# Editing an antibody Fv against thioredoxin

Target, thioredoxin from Eubacteriales: MAARINEQQFEEKVLKADKPVLVDFYSDTCIPCKRMAGVLGEIEDDYDGKLDVFKINVNYEQGLAGKYEVMSAPTLIYFIHGEQQWRLTGVVKREEITKLVTDI

Starting Fv, numbered sequentially along each chain: VH: QVQLVQSGAEVKKPGASVKVSCKASGYTLINYAIHWVRQAPGQGLEWMGYIFMFNGTTKYAQNFQDRVTMTRDTSISTAYMELSRLRSDDTAVYYCARLNPFGDSGNAMDYWGQGTTVTVSS VL: DIVMSQSPSSLSASVGDRVTITCKSSQSLLLEVVDLNSLAWYQQKPGKSPKLLIYWAEYRASGVPDRFSGSGSGTDFTLTISSLQPEDFATYYCQQSFTGITFGQGTKLEIK

Co-folded model of the target and the binder:
Amino acid sequence: MAARINEQQFEEKVLKADKPVLVDFYSDTCIPCKRMAGVLGEIEDDYDGKLDVFKINVNYEQGLAGKYEVMSAPTLIYFIHGEQQWRLTGVVKREEITKLVTDI
Amino acid sequence: QVQLVQSGAEVKKPGASVKVSCKASGYTLINYAIHWVRQAPGQGLEWMGYIFMFNGTTKYAQNFQDRVTMTRDTSISTAYMELSRLRSDDTAVYYCARLNPFGDSGNAMDYWGQGTTVTVSS
Amino acid sequence: DIVMSQSPSSLSASVGDRVTITCKSSQSLLLEVVDLNSLAWYQQKPGKSPKLLIYWAEYRASGVPDRFSGSGSGTDFTLTISSLQPEDFATYYCQQSFTGITFGQGTKLEIK
Repeated sequence: MAARINEQQFEEKVLKADKPVLVDFYSDTCIPCKRMAGVLGEIEDDYDGKLDVFKINVNYEQGLAGKYEVMSAPTLIYFIHGEQQWRLTGVVKREEITKLVTDI
Repeated sequence: QVQLVQSGAEVKKPGASVKVSCKASGYTLINYAIHWVRQAPGQGLEWMGYIFMFNGTTKYAQNFQDRVTMTRDTSISTAYMELSRLRSDDTAVYYCARLNPFGDSGNAMDYWGQGTTVTVSS
Repeated sequence: DIVMSQSPSSLSASVGDRVTITCKSSQSLLLEVVDLNSLAWYQQKPGKSPKLLIYWAEYRASGVPDRFSGSGSGTDFTLTISSLQPEDFATYYCQQSFTGITFGQGTKLEIK
């Protein structure tokens, strides 16, 4: 299960990371977010050592969600060396995510 | 408590423009959309478009694209809808409504303004 | 665009009756990955703003009495009022948000 991080941890674990990082912007009351959690957990397990997966609660990290222009939940943003590579908004199939993480 | 308060009733002549305001209060999130929906007398609800409050991103219904402009002022938590080249069939009650794409109501409009009556007559 | 059709256009019922209103979409509203339908129901009383009743086809909004329930999936959806009350006299709208936003034409519920 992806670890929840705050804005301070985001700088250390996402922006300064050596490995690629998949970030899930979610909220506690977002039903689609809860149903996507299993998919993201599987990706974290399958790509252990190759990429990290973290989640950000938009209700507690409103400034961070605003900075990255997150307009809905769930939103997945993929980072390499702190640079945003792509994003997926809304609910997506596992295959849509795995294609994008392997194509980079 | 979240409230959406709209500007007062307007009477306009054909060809004029109207600008309706929608002020949000009791709400600290900036990551939400304000939708505009109108209702002609005795008719159903007609979606006009939205504006995302944080970055001003808009989407307009096709029937209104040439005549509607939506803007916002985040410093006073206010959204605006301007409809130009008014016709008599634009006479309606205009509602703003919040859609919180992060909240428990999903893709639904959970809070509505009180409505603004716009009358277009010669 | 997705066309939303409500049935019936109007109905009359007595206090205590069970009332069913249907809404059909021209295409599926199902988000298959999460098994959720992008459909909402609203209540509007004369001279008042719409009020959200149901979201994701089946979830009751905060403060909505439990006599209101939503069901259905794909293209066919139902709003049910299990025991009609005098304050339920209103017009009811369904709304899709799968692609853009469209409303059904409304169902006017009159109390006998």

All structures and binding effects here were computed, and confirming them would take experiments.

## Mutant 1

Heavy-chain F54->M/D104->F gave a better predicted binder than the starting design and became the incumbent. In CDR-H2, M54 only grazed target G66, where the phenylalanine had rested. In CDR-H3, F104 kept the aspartate's contact with target T29, and nearby heavy-chain F102 gained a backbone hydrogen bond to that threonine. An uncharged ring may have suited this spot better than a carboxylate, but neither edit was tested alone.

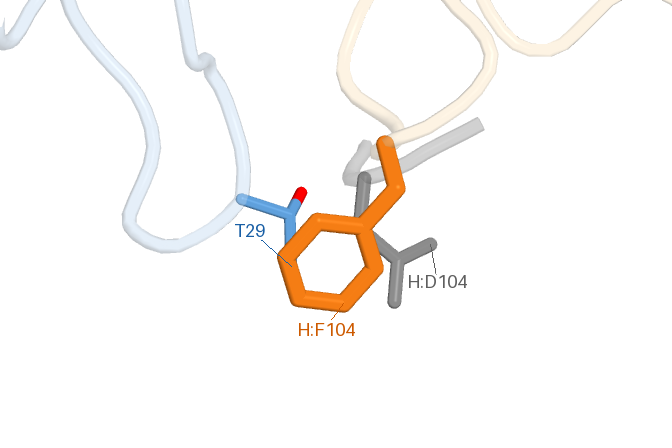
Heavy-chain D104->F beside target T29, with the old side chain gray, the new one orange and the target blue. In every panel, a dashed line is a polar contact in that particular model; the description keeps to bonds found in a majority of the models.

## Mutant 2

Heavy-chain L99->A/P101->Y/F104->D was predicted to be deleterious, so the incumbent stayed. Y101 kept the proline's contacts and added a hydrogen bond to the target V70 backbone, while D104 hydrogen-bonded to target T29. However, heavy-chain F102 lost its backbone hydrogen bonds to target S27 and T29, which may have outweighed those gains. Position 99 had no stable contact either way.

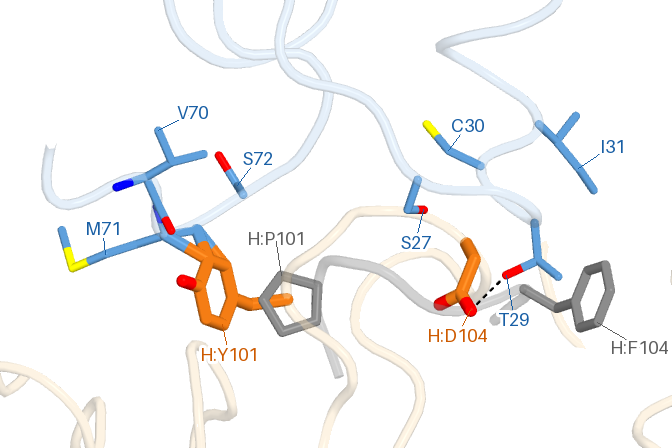
Heavy-chain P101->Y/F104->D with target S27, T29, V70, M71 and S72.

## Mutant 3

Heavy-chain P101->T/N107->D made a much poorer predicted binder and was dropped. The proline had lain against target M71 and S72, but the pose shifted and T101 merely brushed target T29. Heavy-chain F102 lost its backbone hydrogen bonds, and heavy-chain F104 left T29. Proline restricts the backbone and may have held the loop in shape, although the new charge at 107, which had no lasting contact, could also have mattered.

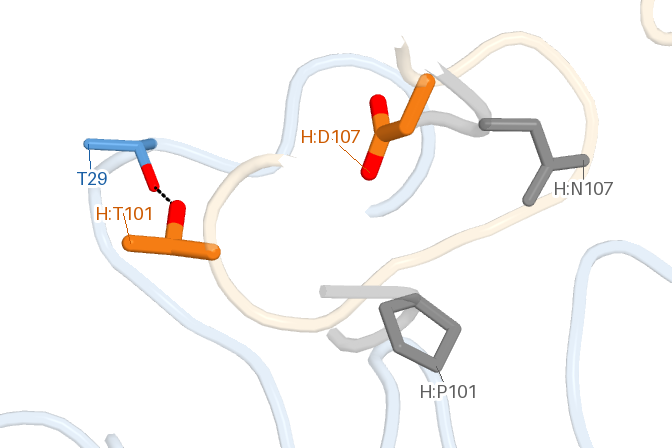
Heavy-chain P101->T/N107->D near target T29, with the old binder laid onto the new pose.

## Mutant 4

Heavy-chain N55->W/F104->L with light-chain V33->R was predicted to be strongly deleterious and was not kept. No reliable complex emerged, leaving only the old contacts as clues. V33 had sat against target V91, V92 and K93, where arginine would bring bulk and positive charge near a lysine. Tryptophan might also have crowded target E69 and M71, which N55 had only skimmed.

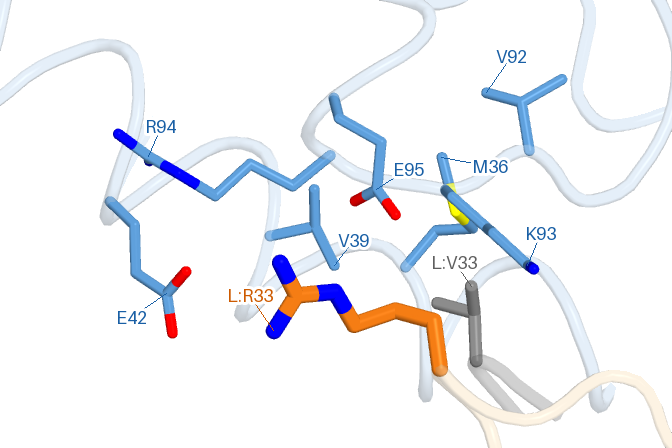
Light-chain V33->R with target M36, V39, V92, K93 and R94.

## Mutant 5

Heavy-chain P101->T with light-chain L31->F was a poorer predicted binder, and the incumbent stood. T101 kept the backbone hydrogen bond with target A73 but traded packing against target M71 for a hydrogen bond to its backbone. F31 reached target V92 as well as V91, while light-chain V33 lost target V91 and gained R94. This second setback involving T101 hinted that the proline was worth keeping.

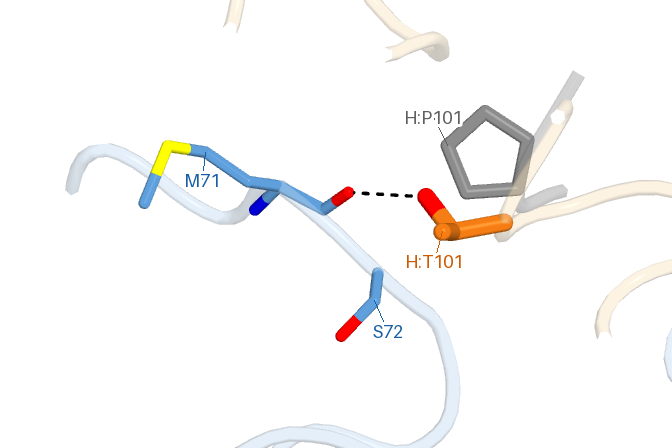
Heavy-chain P101->T beside target M71 and S72.

## Mutant 6

Heavy-chain N55->S/L99->S/F104->D produced a far poorer predicted binder and was discarded. It could not be placed on the target with confidence. Of the replaced residues, only F104 had made substantial contact, with target T29. As in mutant 2, restoring aspartate came with shrinking residue 99, so the two effects could not be separated.

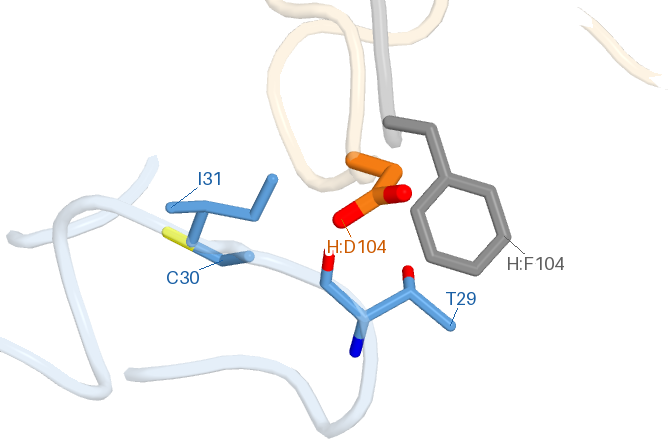
Heavy-chain F104->D with target T29, C30 and I31.

## Mutant 7

For heavy-chain P101->T/G103->M, the predicted effect was strongly deleterious, and the incumbent remained. The mutant's binding geometry was unresolved. P101 had rested on target M71 and S72, and G103 had lightly touched target T29. Replacing a rigid proline and a flexible glycine together may have reshaped the loop on both sides of heavy-chain F102.

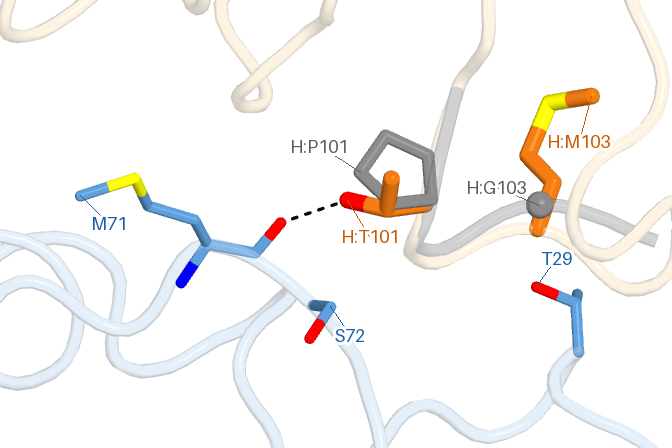
Heavy-chain P101->T/G103->M with target T29, M71 and S72.

## Mutant 8

Heavy-chain L29->H with light-chain L31->V/W56->V was a much poorer predicted binder and was set aside. The original residues had met target Q62, V91 and P32, respectively, and the mutant had no dependable pose. Aromatic rings stack well on proline, so removing the tryptophan from P32 was one plausible cost.

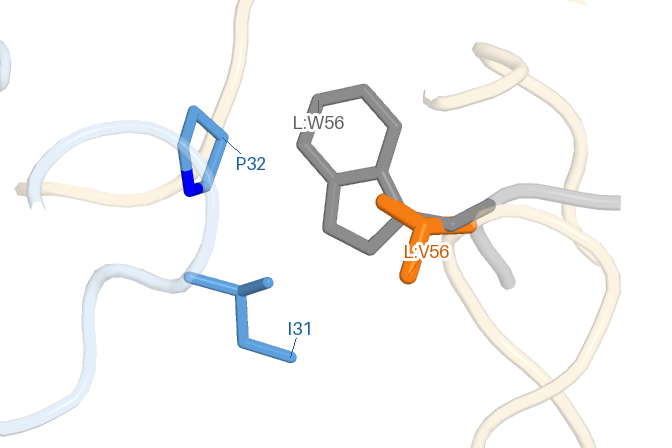
Light-chain W56->V beside target I31 and P32.

## Mutant 9

Heavy-chain L29->I/F102->S was predicted to be highly deleterious and went no further. No convincing arrangement of the complex was found. F102 had nestled among target S27, V58, V70, M71, S72 and A73, a space that serine could hardly fill. That seemed a likelier cause than the conservative edit beside target Q62.

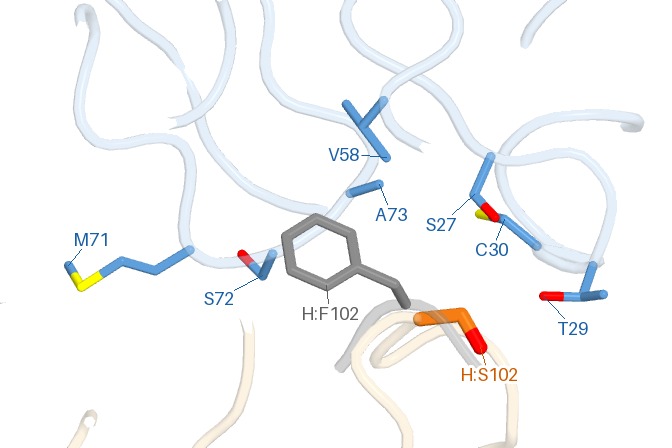
Heavy-chain F102->S with target S27, V58, M71, S72 and A73.

## Mutant 10

Combining heavy-chain F52->H/N55->D with light-chain W56->R gave a far poorer predicted binder, leaving the incumbent in place. Its position on the target was uncertain. F52 had covered target M71 and W56 target P32, both nonpolar contacts that more polar replacements would probably serve less well. D55 might also have been repelled by target E69.

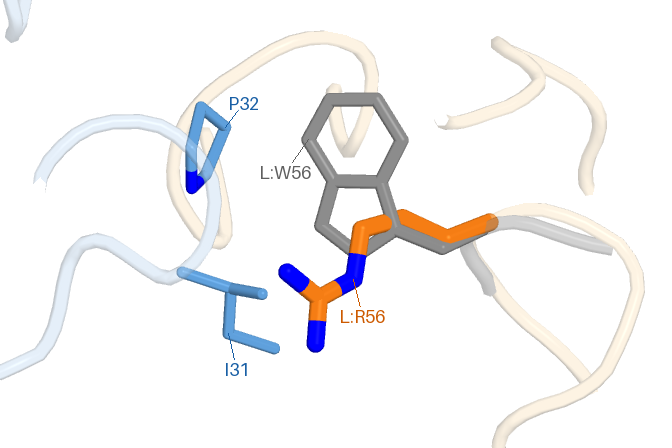
Light-chain W56->R near target I31 and P32, with the mutant laid onto the incumbent's pose.

## Mutant 11

Heavy-chain F52->I/F102->E with light-chain L36->V was strongly deleterious in the prediction and was rejected. There was no trustworthy pose to inspect, but burying glutamate where F102 had met target V58, V70 and M71 would likely be costly. The other edits trimmed side chains that had touched target M71 (F52) and target I31, P32 and R35 (L36).

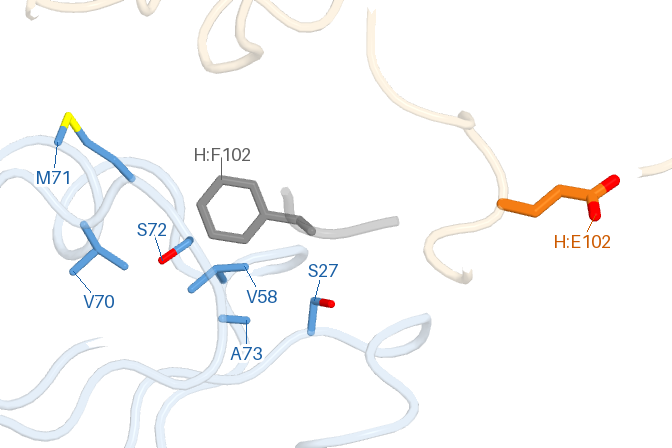
Heavy-chain F102->E near target V58, V70 and M71, with the mutant overlaid on the incumbent's pose.

## Mutant 12

Heavy-chain M54->Y with light-chain L36->E yielded a much poorer predicted binder, and neither edit was retained. The mutant found no well-defined placement. M54 had made only glancing contact with target G66, whereas L36 had leaned on target I31, P32 and R35. Glutamate could in principle pair with that arginine, but losing nonpolar cover over I31 and P32 may have mattered more.

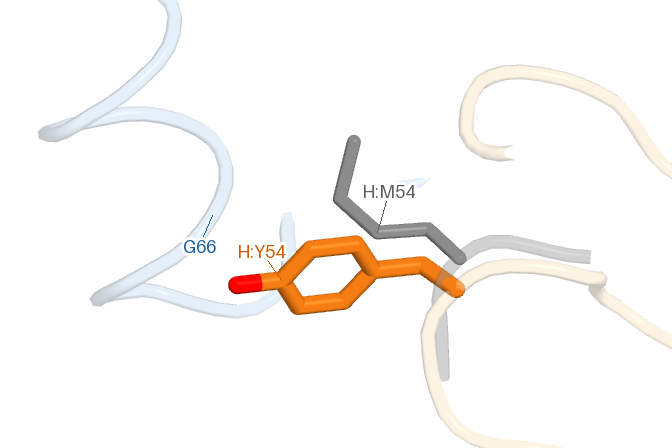
Heavy-chain M54->Y near target G66, with the mutant placed in the incumbent's pose.

## Mutant 13

Heavy-chain L99->E/G103->M with light-chain L31->F was predicted to be beneficial, and this mutant became the incumbent. M103 settled against target T29, which glycine had scarcely reached, while heavy-chain F104 lost its T29 contact and heavy-chain F102 its hydrogen bond there. Heavy-chain S105 gained a hydrogen bond to the target A73 backbone, and heavy-chain M54 and N55 replaced heavy-chain T57 against target M71. F31 kept the leucine's contact with target V91.

M103 and F31 had each appeared in a losing mutant alongside heavy-chain P101->T, suggesting that threonine had been the liability. E99 might also have helped, but it made no persistent target contact that would explain how.

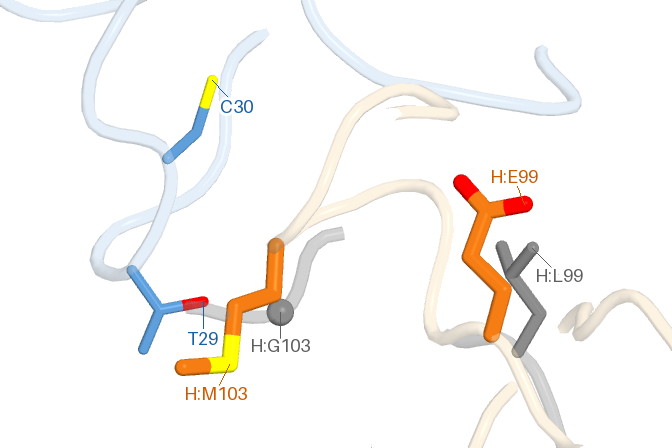
Heavy-chain G103->M/L99->E with target T29 and C30.

## Mutant 14

Heavy-chain F52->N/S105->M with light-chain F31->I was a far poorer predicted binder than the new incumbent and was dropped. The complex could not be modelled reliably. Methionine lacks the hydroxyl with which S105 had bonded to target A73, and the other edits removed rings from target M71 and V91. Any of these losses could have contributed.

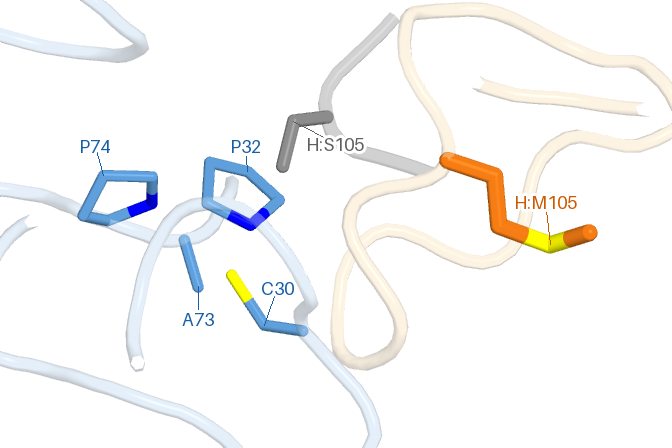
Heavy-chain S105->M near target C30, P32, A73 and P74, with the mutant laid onto the incumbent's pose.

## Mutant 15

Heavy-chain F52->I with light-chain F31->I was predicted to be severely deleterious, so both phenylalanines stayed. They had contacted target M71 and V91, respectively, and without them no credible pose appeared. Isoleucine is also hydrophobic, so at least one site seemed to need more reach or a flatter shape.

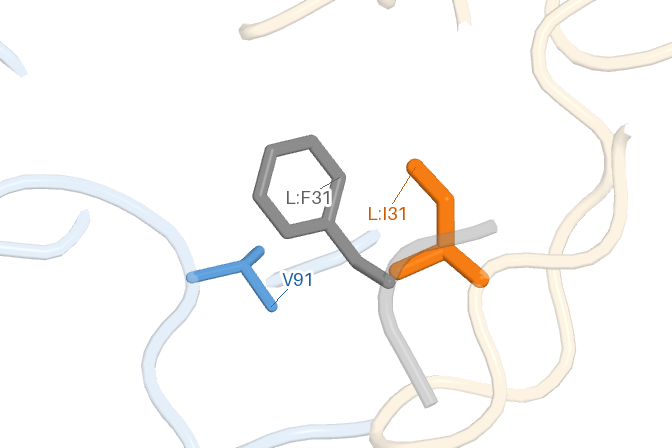
Light-chain F31->I beside target V91.

## Mutant 16

With heavy-chain F102->H and light-chain F31->V, the Fv became a much poorer predicted binder, and the incumbent held. Its placement remained unclear. Histidine kept a ring at 102, but a smaller, more polar one that probably suited target V58, V70 and M71 less well. Valine also offered less surface to target V91.

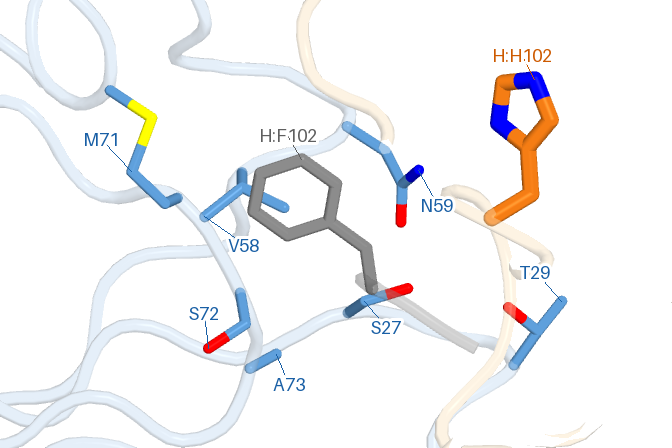
Heavy-chain F102->H near target S27, V58, M71 and A73, with the mutant overlaid on the incumbent's pose.

## Mutant 17

The predicted effect of heavy-chain F102->N with light-chain V33->W/D35->Q was strongly deleterious, and nothing was carried forward. No pose was well supported. Asparagine would likely underfill the F102 site, while tryptophan might overfill the space V33 had occupied among target M36, V39, K93 and R94. D35 had bonded to target R35 through its backbone, making that side-chain edit harder to interpret.

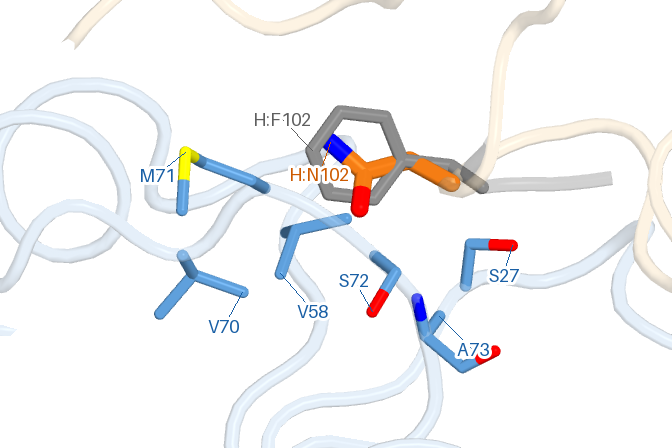
Heavy-chain F102->N with target S27, V58, V70, M71 and A73.

## Mutant 18

Heavy-chain F102->Y with light-chain F31->R/Y55->F was a far poorer predicted binder and did not displace the incumbent. Y102 occupied the phenylalanine's site and hydrogen-bonded to the target V70 backbone, and framework residue F55 made fuller contact with target I31. However, R31 let go of target V91, light-chain V33 lost target V39 and R94, and heavy-chain S105 lost its bond to target A73. These losses may have outweighed the gains, so tyrosine itself was not necessarily the cause.

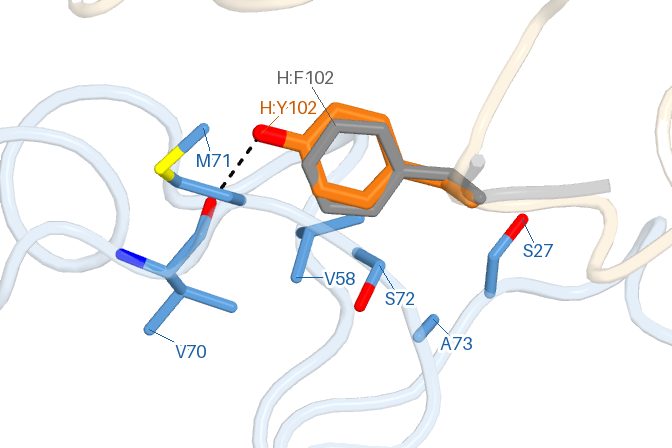
Heavy-chain F102->Y with target S27, V58, V70, M71 and A73.

## The best design and what the target favored

Mutant 13 was the best overall: VH: QVQLVQSGAEVKKPGASVKVSCKASGYTLINYAIHWVRQAPGQGLEWMGYIFMMNGTTKYAQNFQDRVTMTRDTSISTAYMELSRLRSDDTAVYYCARENPFMFSGNAMDYWGQGTTVTVSS VL: DIVMSQSPSSLSASVGDRVTITCKSSQSLLFEVVDLNSLAWYQQKPGKSPKLLIYWAEYRASGVPDRFSGSGSGTDFTLTISSLQPEDFATYYCQQSFTGITFGQGTKLEIK

It carried heavy-chain F54->M/L99->E/G103->M/D104->F and light-chain L31->F. It was a far better predicted binder than the start, with an interface modelled at moderate confidence.

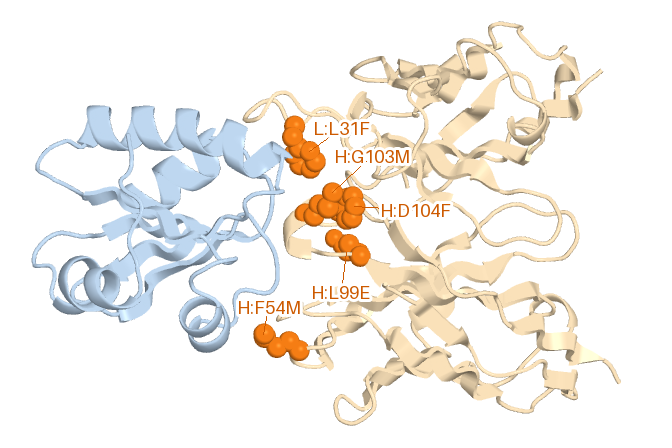
The final complex, with the target pale blue, the binder pale orange and side chains that differ from the start as orange spheres.

Every mutant combined edits, so preferences at single positions remained inferences. On the heavy-chain side, the predictions favored rigid P101 against target M71 and S72, and the nonpolar ring of F102 among target V58 and V70 to A73. Supporting these were M103 against target T29, a small hydrogen-bond donor at 105 for target A73, and aromatic F52 on target M71.

On the light-chain side, they favored nonpolar cover: F31 on target V91, compact V33 and V34 near target M36, and L36 and W56 around target P32. Light-chain Y59 and the backbones of V34 and D35 supplied hydrogen bonds to target R35.

The predictions argued against threonine at heavy-chain 101, small or polar residues at heavy-chain 102, shrinking the rings at heavy-chain 52 or light-chain 31 and 56, and putting charges at light-chain 31, 33, 36 or 56.